Q: The target is a segment of a YME1L1-like ATP-dependent zinc metalloprotease from Laurasiatheria: MQVTVPRPDVKGGTEILKWYLNKIKFDQSVDPEIIARGTVGFSGAELENLVNQAVLKAAVDEKEMVTMKELEFSKDKILIGHECRSMEIDNKNKTITAYHESGHTI

The starting binder is a nanobody: QVQLVESGGGVVQPGRSLRLSCAASGSVSSILSMGWYRQAPGKQRELVASIEIRLPLTNYADSVKGRFTISRDNSKNTMYLQMNSLKPEDTAVYYCYAEVAIGVRLGMPETEDYWGQGTQVTVSS

In silico complex, binder last:
């Protein structure tokens, strides 16, 4: 089914990230526009997950607040998930595995 | 603690404008967001507009988009609601609201809500 649903552009993504970041504690390093530029194509739900994962990363690392490091970590984690989903679809359709499995986590 | 004092309410004819003010005092440096709620007779209190302080962002109820504008004077700790093209359905008690940080848990602010006493806005012929 072809349904063209626009995903947020950089400006829209920045506003979505601001919405979720304003619900958490973060330091002065945080710049939502920088994250938005690296997440073109993310849905609002994926941007929410990005922020939630950054909070979890900060907690695991025993930090009191989120910094750009946690946000970038979360961005990379979600991007890896996109790659895994694409590879799964290819395997299902053609059973072509043209890669070496070097790891299943980052 | 935070204290919120609303002003600017009144009785106006449809199509006219009002501007509400909400002055915050006390521990104002911990305010994360401010906003306006309204409650009409027989209805639940509803969000009208809000403004986030740290990463500026405004939000509006669909019923007021394009007619109402929320703003904040950072130097005076005062929030404003400019209400244009007022309709009878805008008749309500308008409450100023502030979300204030009181601590941190798992990287998330723990918060406390503060409310003004309310100011009546009546739109009628």
């Amino acid at each position: 089914m072809q349904v063209t649903v626009p995903r947020p552009d950089v400006k829209g993504g920045t506003e979505i990230l601001k919405w979720y970041l304003n619900k958490i504690k973060f330091d002065q390093s945080v710049d939502p526009e920088i994250i938005a530029r690296g997440t073109v194509g993310f849905s609002g739900a994926e941007l929410e997950n990005l922020v939630n994962q950054a909070v979890l990363k900060a907690a695991v690392d025993e930090k009191e607040m989120v910094t750009m490091k946690e946000l970038e970590f979360s961005k990379d984690k979600i991007l890896i998930g996109h790659e895994c989903r694409s590879m799964e679809i290819d395997n299902k359709n053609k059973t072509i595995t043209a890669y070496h499995e070097s790891g299943h986590t980052i | 603690q935070v204290q919120l004092v609303e002003s600017g309410g009144g009785v106006v004819q449809p199509g006219r404008s009002l501007r509400l003010s909400c002055a915050a005092s006390g521990s104002v440096s911990s305010i994360l967001s401010m906003g306006w709620y309204r409650q009409a007779p027989g209805k639940q209190r509803e969000l009208v507009a809000s403004i986030e302080i740290r990463l500026p962002l405004t939000n509006y109820a669909d019923s007021v988009k394009g007619r109402f504008t929320i703003s904040r004077d950072n130097s005076k700790n005062t929030m404003y609601l400019q209400m244009n093209s007022l309709k009878p359905e805008d008749t309500a008690v308008y409450y100023c609201y502030a979300e204030v940080a009181i601590g941190v848990r798992l990287g998330m602010p723990e918060t406390e809500d503060y409310w003004g006493q309310g100011t009546q806005v009546t739109v009628s012929s």

Where do they meet?

A: On a surface of helices and loops. Numbering each chain sequentially, the binder's CDR2 residues E52, R54, L55 and L57 meet the target between E15 and P32, while V104 and P109 in CDR3 lie against target K23 to K25. All structures and outcomes here are computed predictions, not measurements.

Q: Does L55I render the binder less effective at binding the target?

A: Yes, it is predicted to be less effective. Binder L55 nestles among target K18, L21, F26 and P32, and its backbone hydrogen-bonds to N22. Isoleucine yields no reliable pose, perhaps because it branches closer to the backbone.

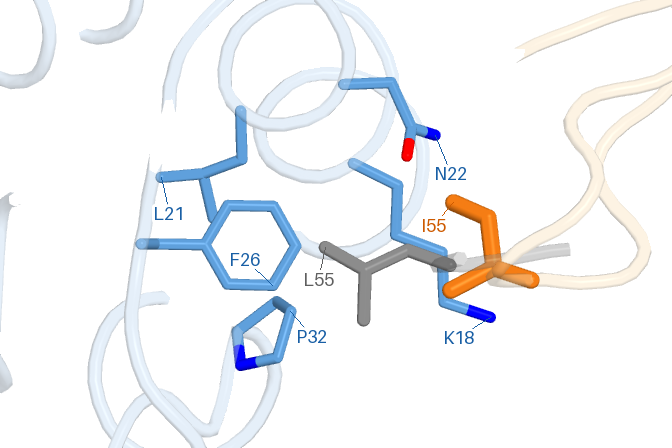
L55I overlaid on the parent's pose near target L21, F26 and P32, with the old side chain gray, the new one orange and target residues blue. Only one of the repeated predictions is pictured each time, with dashes for its possible hydrogen bonds; the description keeps to bonds found in a majority of the models.

Q: Does L57F weaken or strengthen binding?

A: It weakens predicted binding. Binder L57 rests against target E15 and W19. Phenylalanine is also hydrophobic, but the complex becomes uncertain, so the ring may fit poorly.

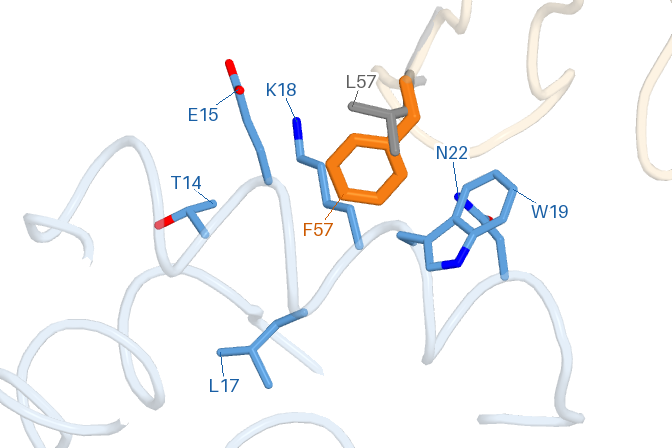
L57F overlaid on the parent's pose near target E15, K18 and W19.

Q: Up, down, or flat: binding after L57N?

A: Down, as modelled, again without a trustworthy pose. A polar amide probably cannot replace leucine's nonpolar contact with target W19.

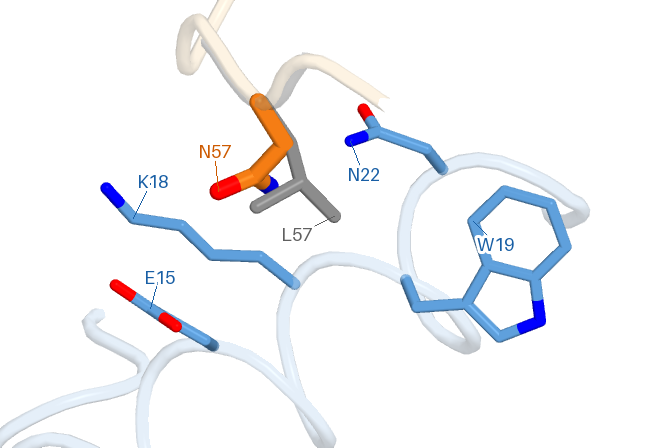
L57N overlaid on the parent's pose near target E15, W19 and N22.

Q: Is the G107Y variant a poorer binder than the parent sequence?

A: No, it is predicted to be far better, and becomes the parent sequence. Glycine only grazes target I24, and tyrosine only brushes K23, I24, N52 and V55. The gains lie nearby in CDR3: the backbones of G103 and L106 hydrogen-bond to target K25, and L106 meets target V55. Replacing a flexible glycine may help settle the loop.

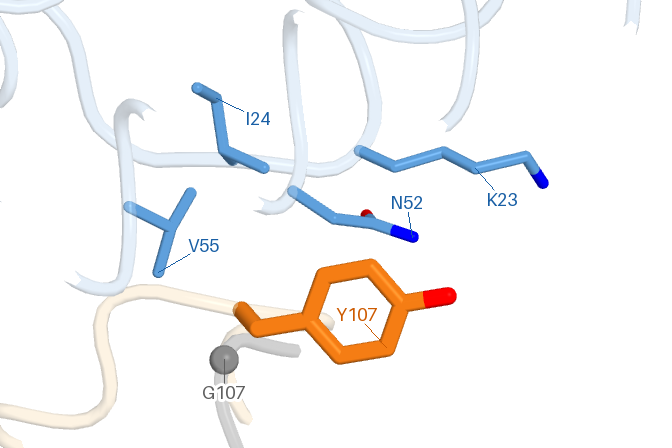
G107Y, with the old binder overlaid on the new pose, near target K23, I24, N52 and V55.

Q: Is the effect of L55F on affinity positive, negative, or null?

A: Strongly negative, in the prediction. The ring keeps leucine's neighbors, but the backbone bond to target N22 goes. Binder E52 also leaves N22, and P56 and L57 lose their contacts with target K18. The bulk seems to displace CDR2.

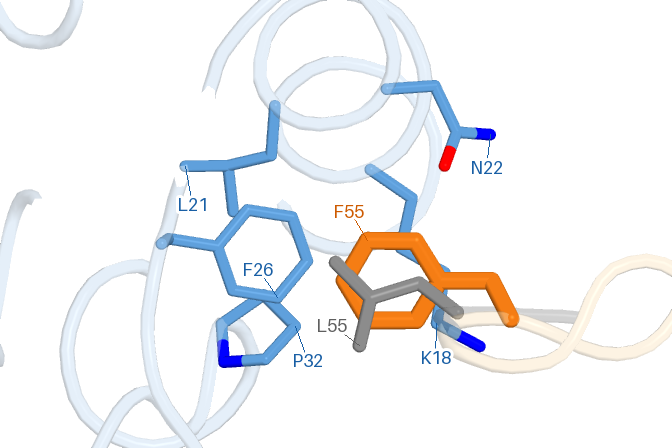
L55F among target K18, L21, N22, F26 and P32.

Q: Is the L57E variant predicted to bind more strongly?

A: No, it appears to bind far more weakly. In this parent, L57 lies on target K18 and W19, whereas glutamate finds no lasting partner. Binder Y107 gains contact with target K23, but E52, R54 and L55 lose interactions with N22. A charge seems ill suited to this nonpolar contact.

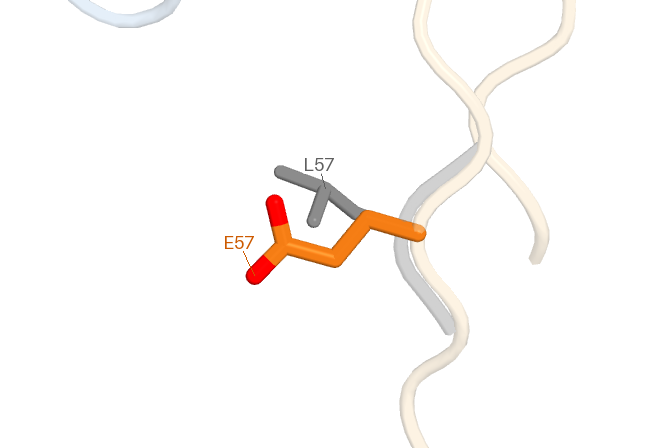
L57E, with the old binder overlaid on the new pose and no target residue near enough to draw.

Q: Does L55N make the binder less effective?

A: Yes, much less by prediction, with no dependable pose. Asparagine is near leucine in size, but presumably too polar for the pocket lined by target L21, F26 and P32.

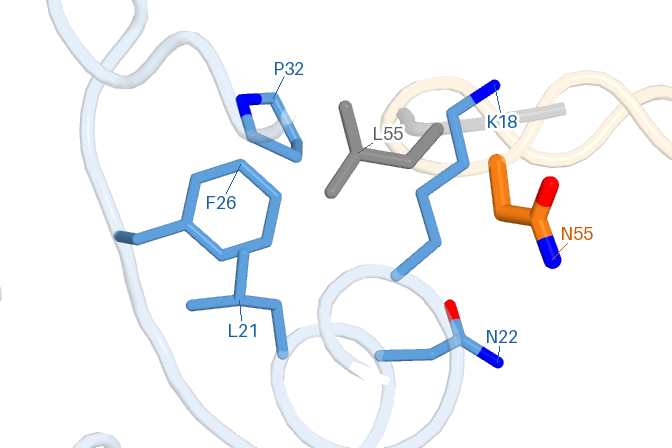
L55N among target K18, L21, N22, F26 and P32.

Q: Does R54I weaken or strengthen binding?

A: It weakens computed binding sharply. Binder R54 hydrogen-bonds to the backbone of target N22 and I24 and leans on F26. Isoleucine's side chain cannot donate such bonds, which may be why no clear pose emerges.

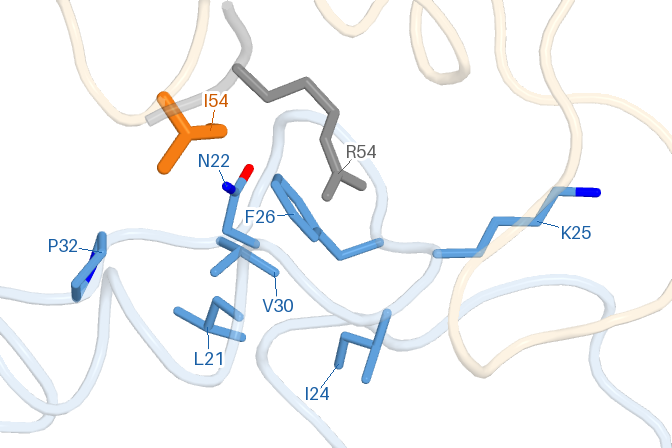
R54I near target N22, I24 and F26.

Q: Up, down, or flat after R54Y?

A: Far down in the prediction, with the pose again unresolved. Tyrosine has a hydroxyl, but probably cannot mimic arginine's flexible reach and multiple hydrogen-bond donors.

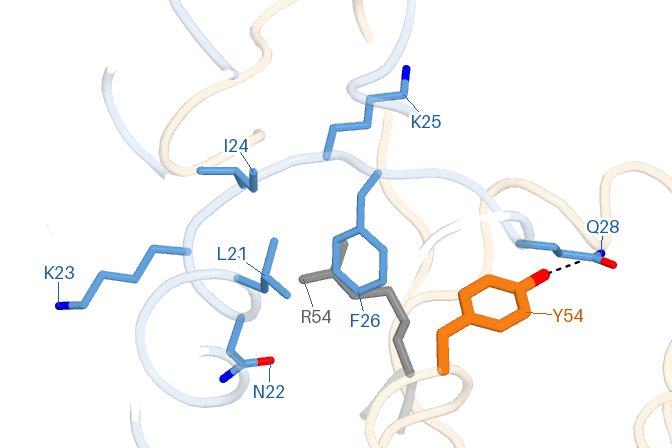
R54Y near target N22, I24, K25 and F26.

Q: Is the L106F variant a poorer binder than the parent sequence?

A: No, it is modelled as better, and is carried forward. Binder L106 pairs with the backbone of target K25 and touches V55, A58, A59, E64 and M65, yet F106 holds no stable contact. Instead, binder Y107 takes over that bond and that patch. V104 gains contact with target K25 and L57 with E15, while G103 loses its bond to K25 and M108 lets go of K23. The benefit likely comes from CDR3 shifting to seat the tyrosine.

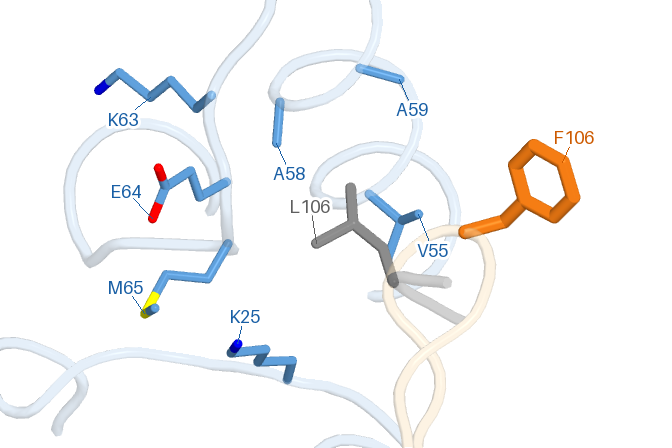
L106F near target K25, V55, A58, A59, E64 and M65.

Q: Is the effect of P56L on affinity positive, negative, or null?

A: Strongly negative, as computed, and the pose becomes unreliable. Binder P56 hydrogen-bonds to target K18 through its backbone, which leucine could also do. Proline's rigidity may be what holds this CDR2 turn in shape.

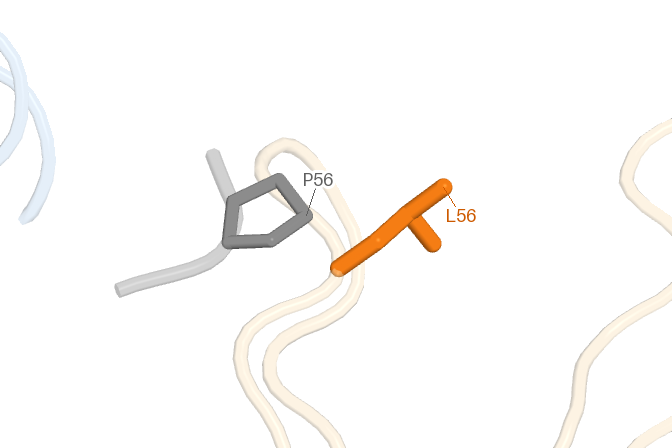
P56L, with no target residue near enough to draw.

Q: Is the Y107G variant predicted to bind more strongly?

A: No, far more weakly. Binder Y107 now lies against target V55, A58, A59, K63, E64 and M65, and hydrogen-bonds to the backbone of A58 and K63. Glycine keeps only the backbone pairing with K25, and a new contact from binder P109 to K25 does not compensate. The side chain itself appears to be an anchor.

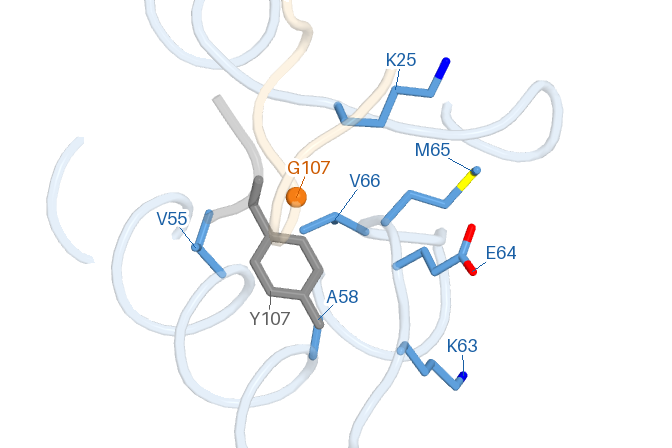
Y107G near target K25, V55, A58, K63 and M65.

Q: Does P109L render the binder less effective?

A: No, it is predicted to be more effective, and becomes the parent sequence. Binder P109 touches only target I24. Leucine spreads across K23, I24 and K25 and forms a backbone hydrogen bond with K23, plausibly using the amide hydrogen that proline lacks. Binder F106 also settles onto target V55 and A59, and M108 onto I24.

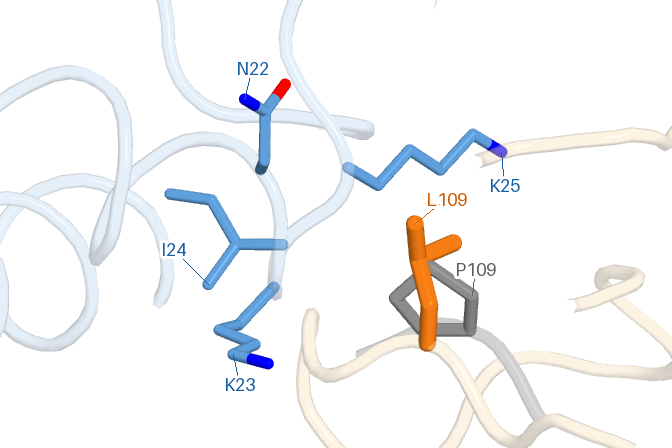
P109L beside target K23, I24 and K25.

Q: Does Y107K weaken or strengthen binding?

A: It greatly weakens predicted binding. Lysine retains the bonds to the backbone of target K25 and K63 and touches V55 and E64, but gives up A58, A59 and M65. Binder F106 also lifts off V55 and A59. A slim, charged chain seems a poor substitute for the ring, even beside acidic E64.

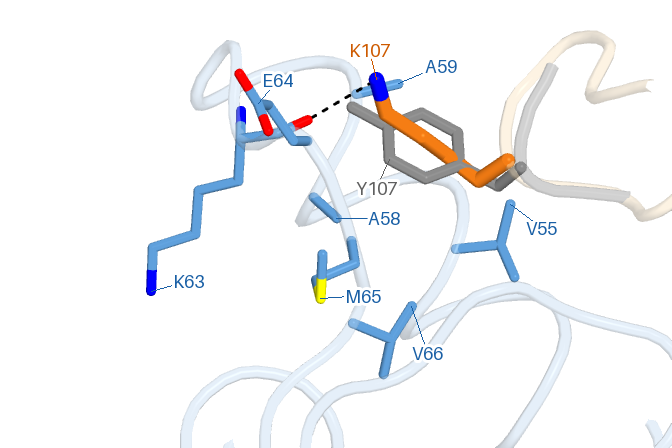
Y107K near target V55, A58, K63, E64 and M65.

Q: Up, down, or flat after L57D?

A: Down, as modelled. Leucine's contacts with target E15 and W19 give way to an aspartate close to E15, where like charges probably repel. Binder E52 and L55 also lose their interactions with target N22.

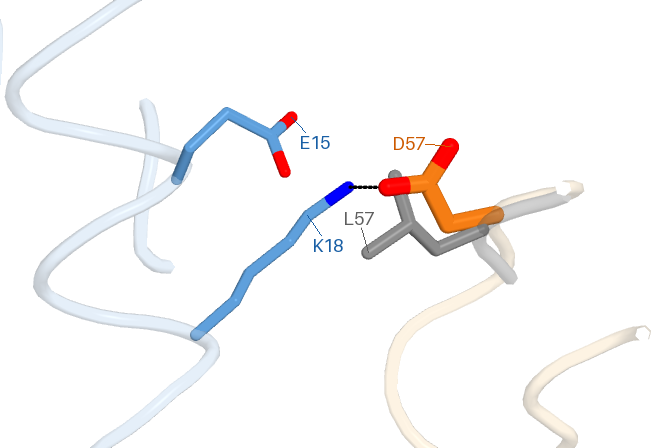
L57D, with the old binder overlaid on the new pose, near target E15 and K18.

Q: With L109 in place, is the Y107G variant a poorer binder than the parent sequence?

A: Yes, it is predicted to be poorer. Glycine merely skims target I24 and V55, losing tyrosine's packing and hydrogen bonds, this time including the K25 pairing. Binder F106 leaves target V55 and A59, suggesting that the tyrosine supports its neighbor.

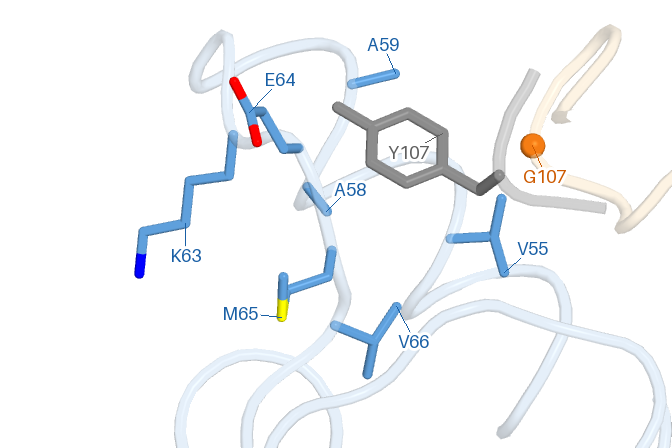
Y107G near target V55, A58, A59, K63 and M65.

Q: Is the effect of L55Y on affinity positive, negative, or null?

A: Strongly negative, in the prediction. Tyrosine preserves leucine's contacts and adds a hydrogen bond to the backbone of target V30, while binder R54 gains packing on N22. However, P56 loses its bond to target K18, as with L55F, and L109 loses contact with K25. The contacts only partly explain so large a drop; the ring may be too big for the pocket.

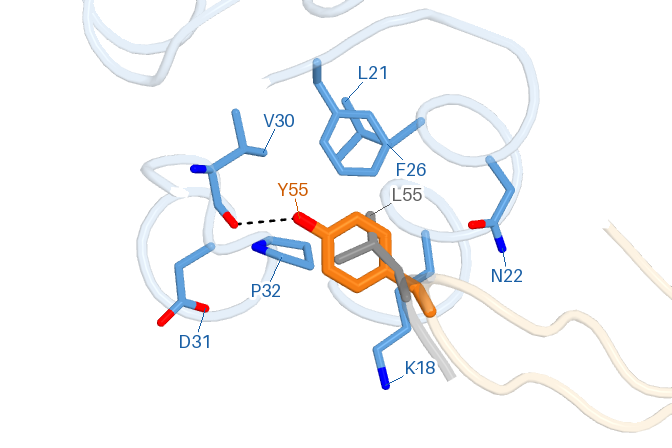
L55Y among target K18, L21, F26, V30 and P32.

Q: Which design comes out best?

A: The one carrying L106F/G107Y/P109L, which has a confidently modelled interface and is predicted to bind far better than the start: QVQLVESGGGVVQPGRSLRLSCAASGSVSSILSMGWYRQAPGKQRELVASIEIRLPLTNYADSVKGRFTISRDNSKNTMYLQMNSLKPEDTAVYYCYAEVAIGVRFYMLETEDYWGQGTQVTVSS

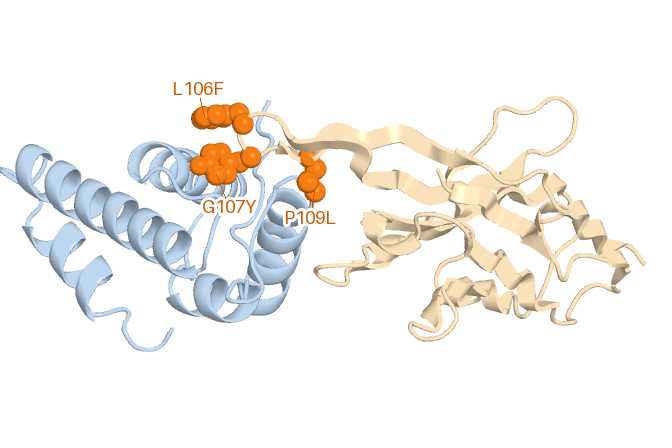
The final complex, with the target pale blue, the binder pale orange and side chains that differ from the start as orange spheres.

Q: What does this target want from a binder?

A: In CDR2, the predictions favor R54 bonding to the backbone of target N22 and I24, L55 filling the pocket at L21, F26 and P32, a rigid P56, and L57 against W19. They disfavor isoleucine or tyrosine at 54, leucine at 56, aromatic or polar residues at 55 and 57, and acids at 57, near target E15. Even isoleucine falls short at 55.

In CDR3, they favor backbone pairing with target K23 and K25, together with large, mostly nonpolar side chains. Y107 covers the patch around target V55, A58 and M65 while hydrogen-bonding to its backbone, F106 sits alongside on V55, L56 and A59, and L109 lies along K23 to K25. They weigh against glycine or lysine at 107 and proline at 109.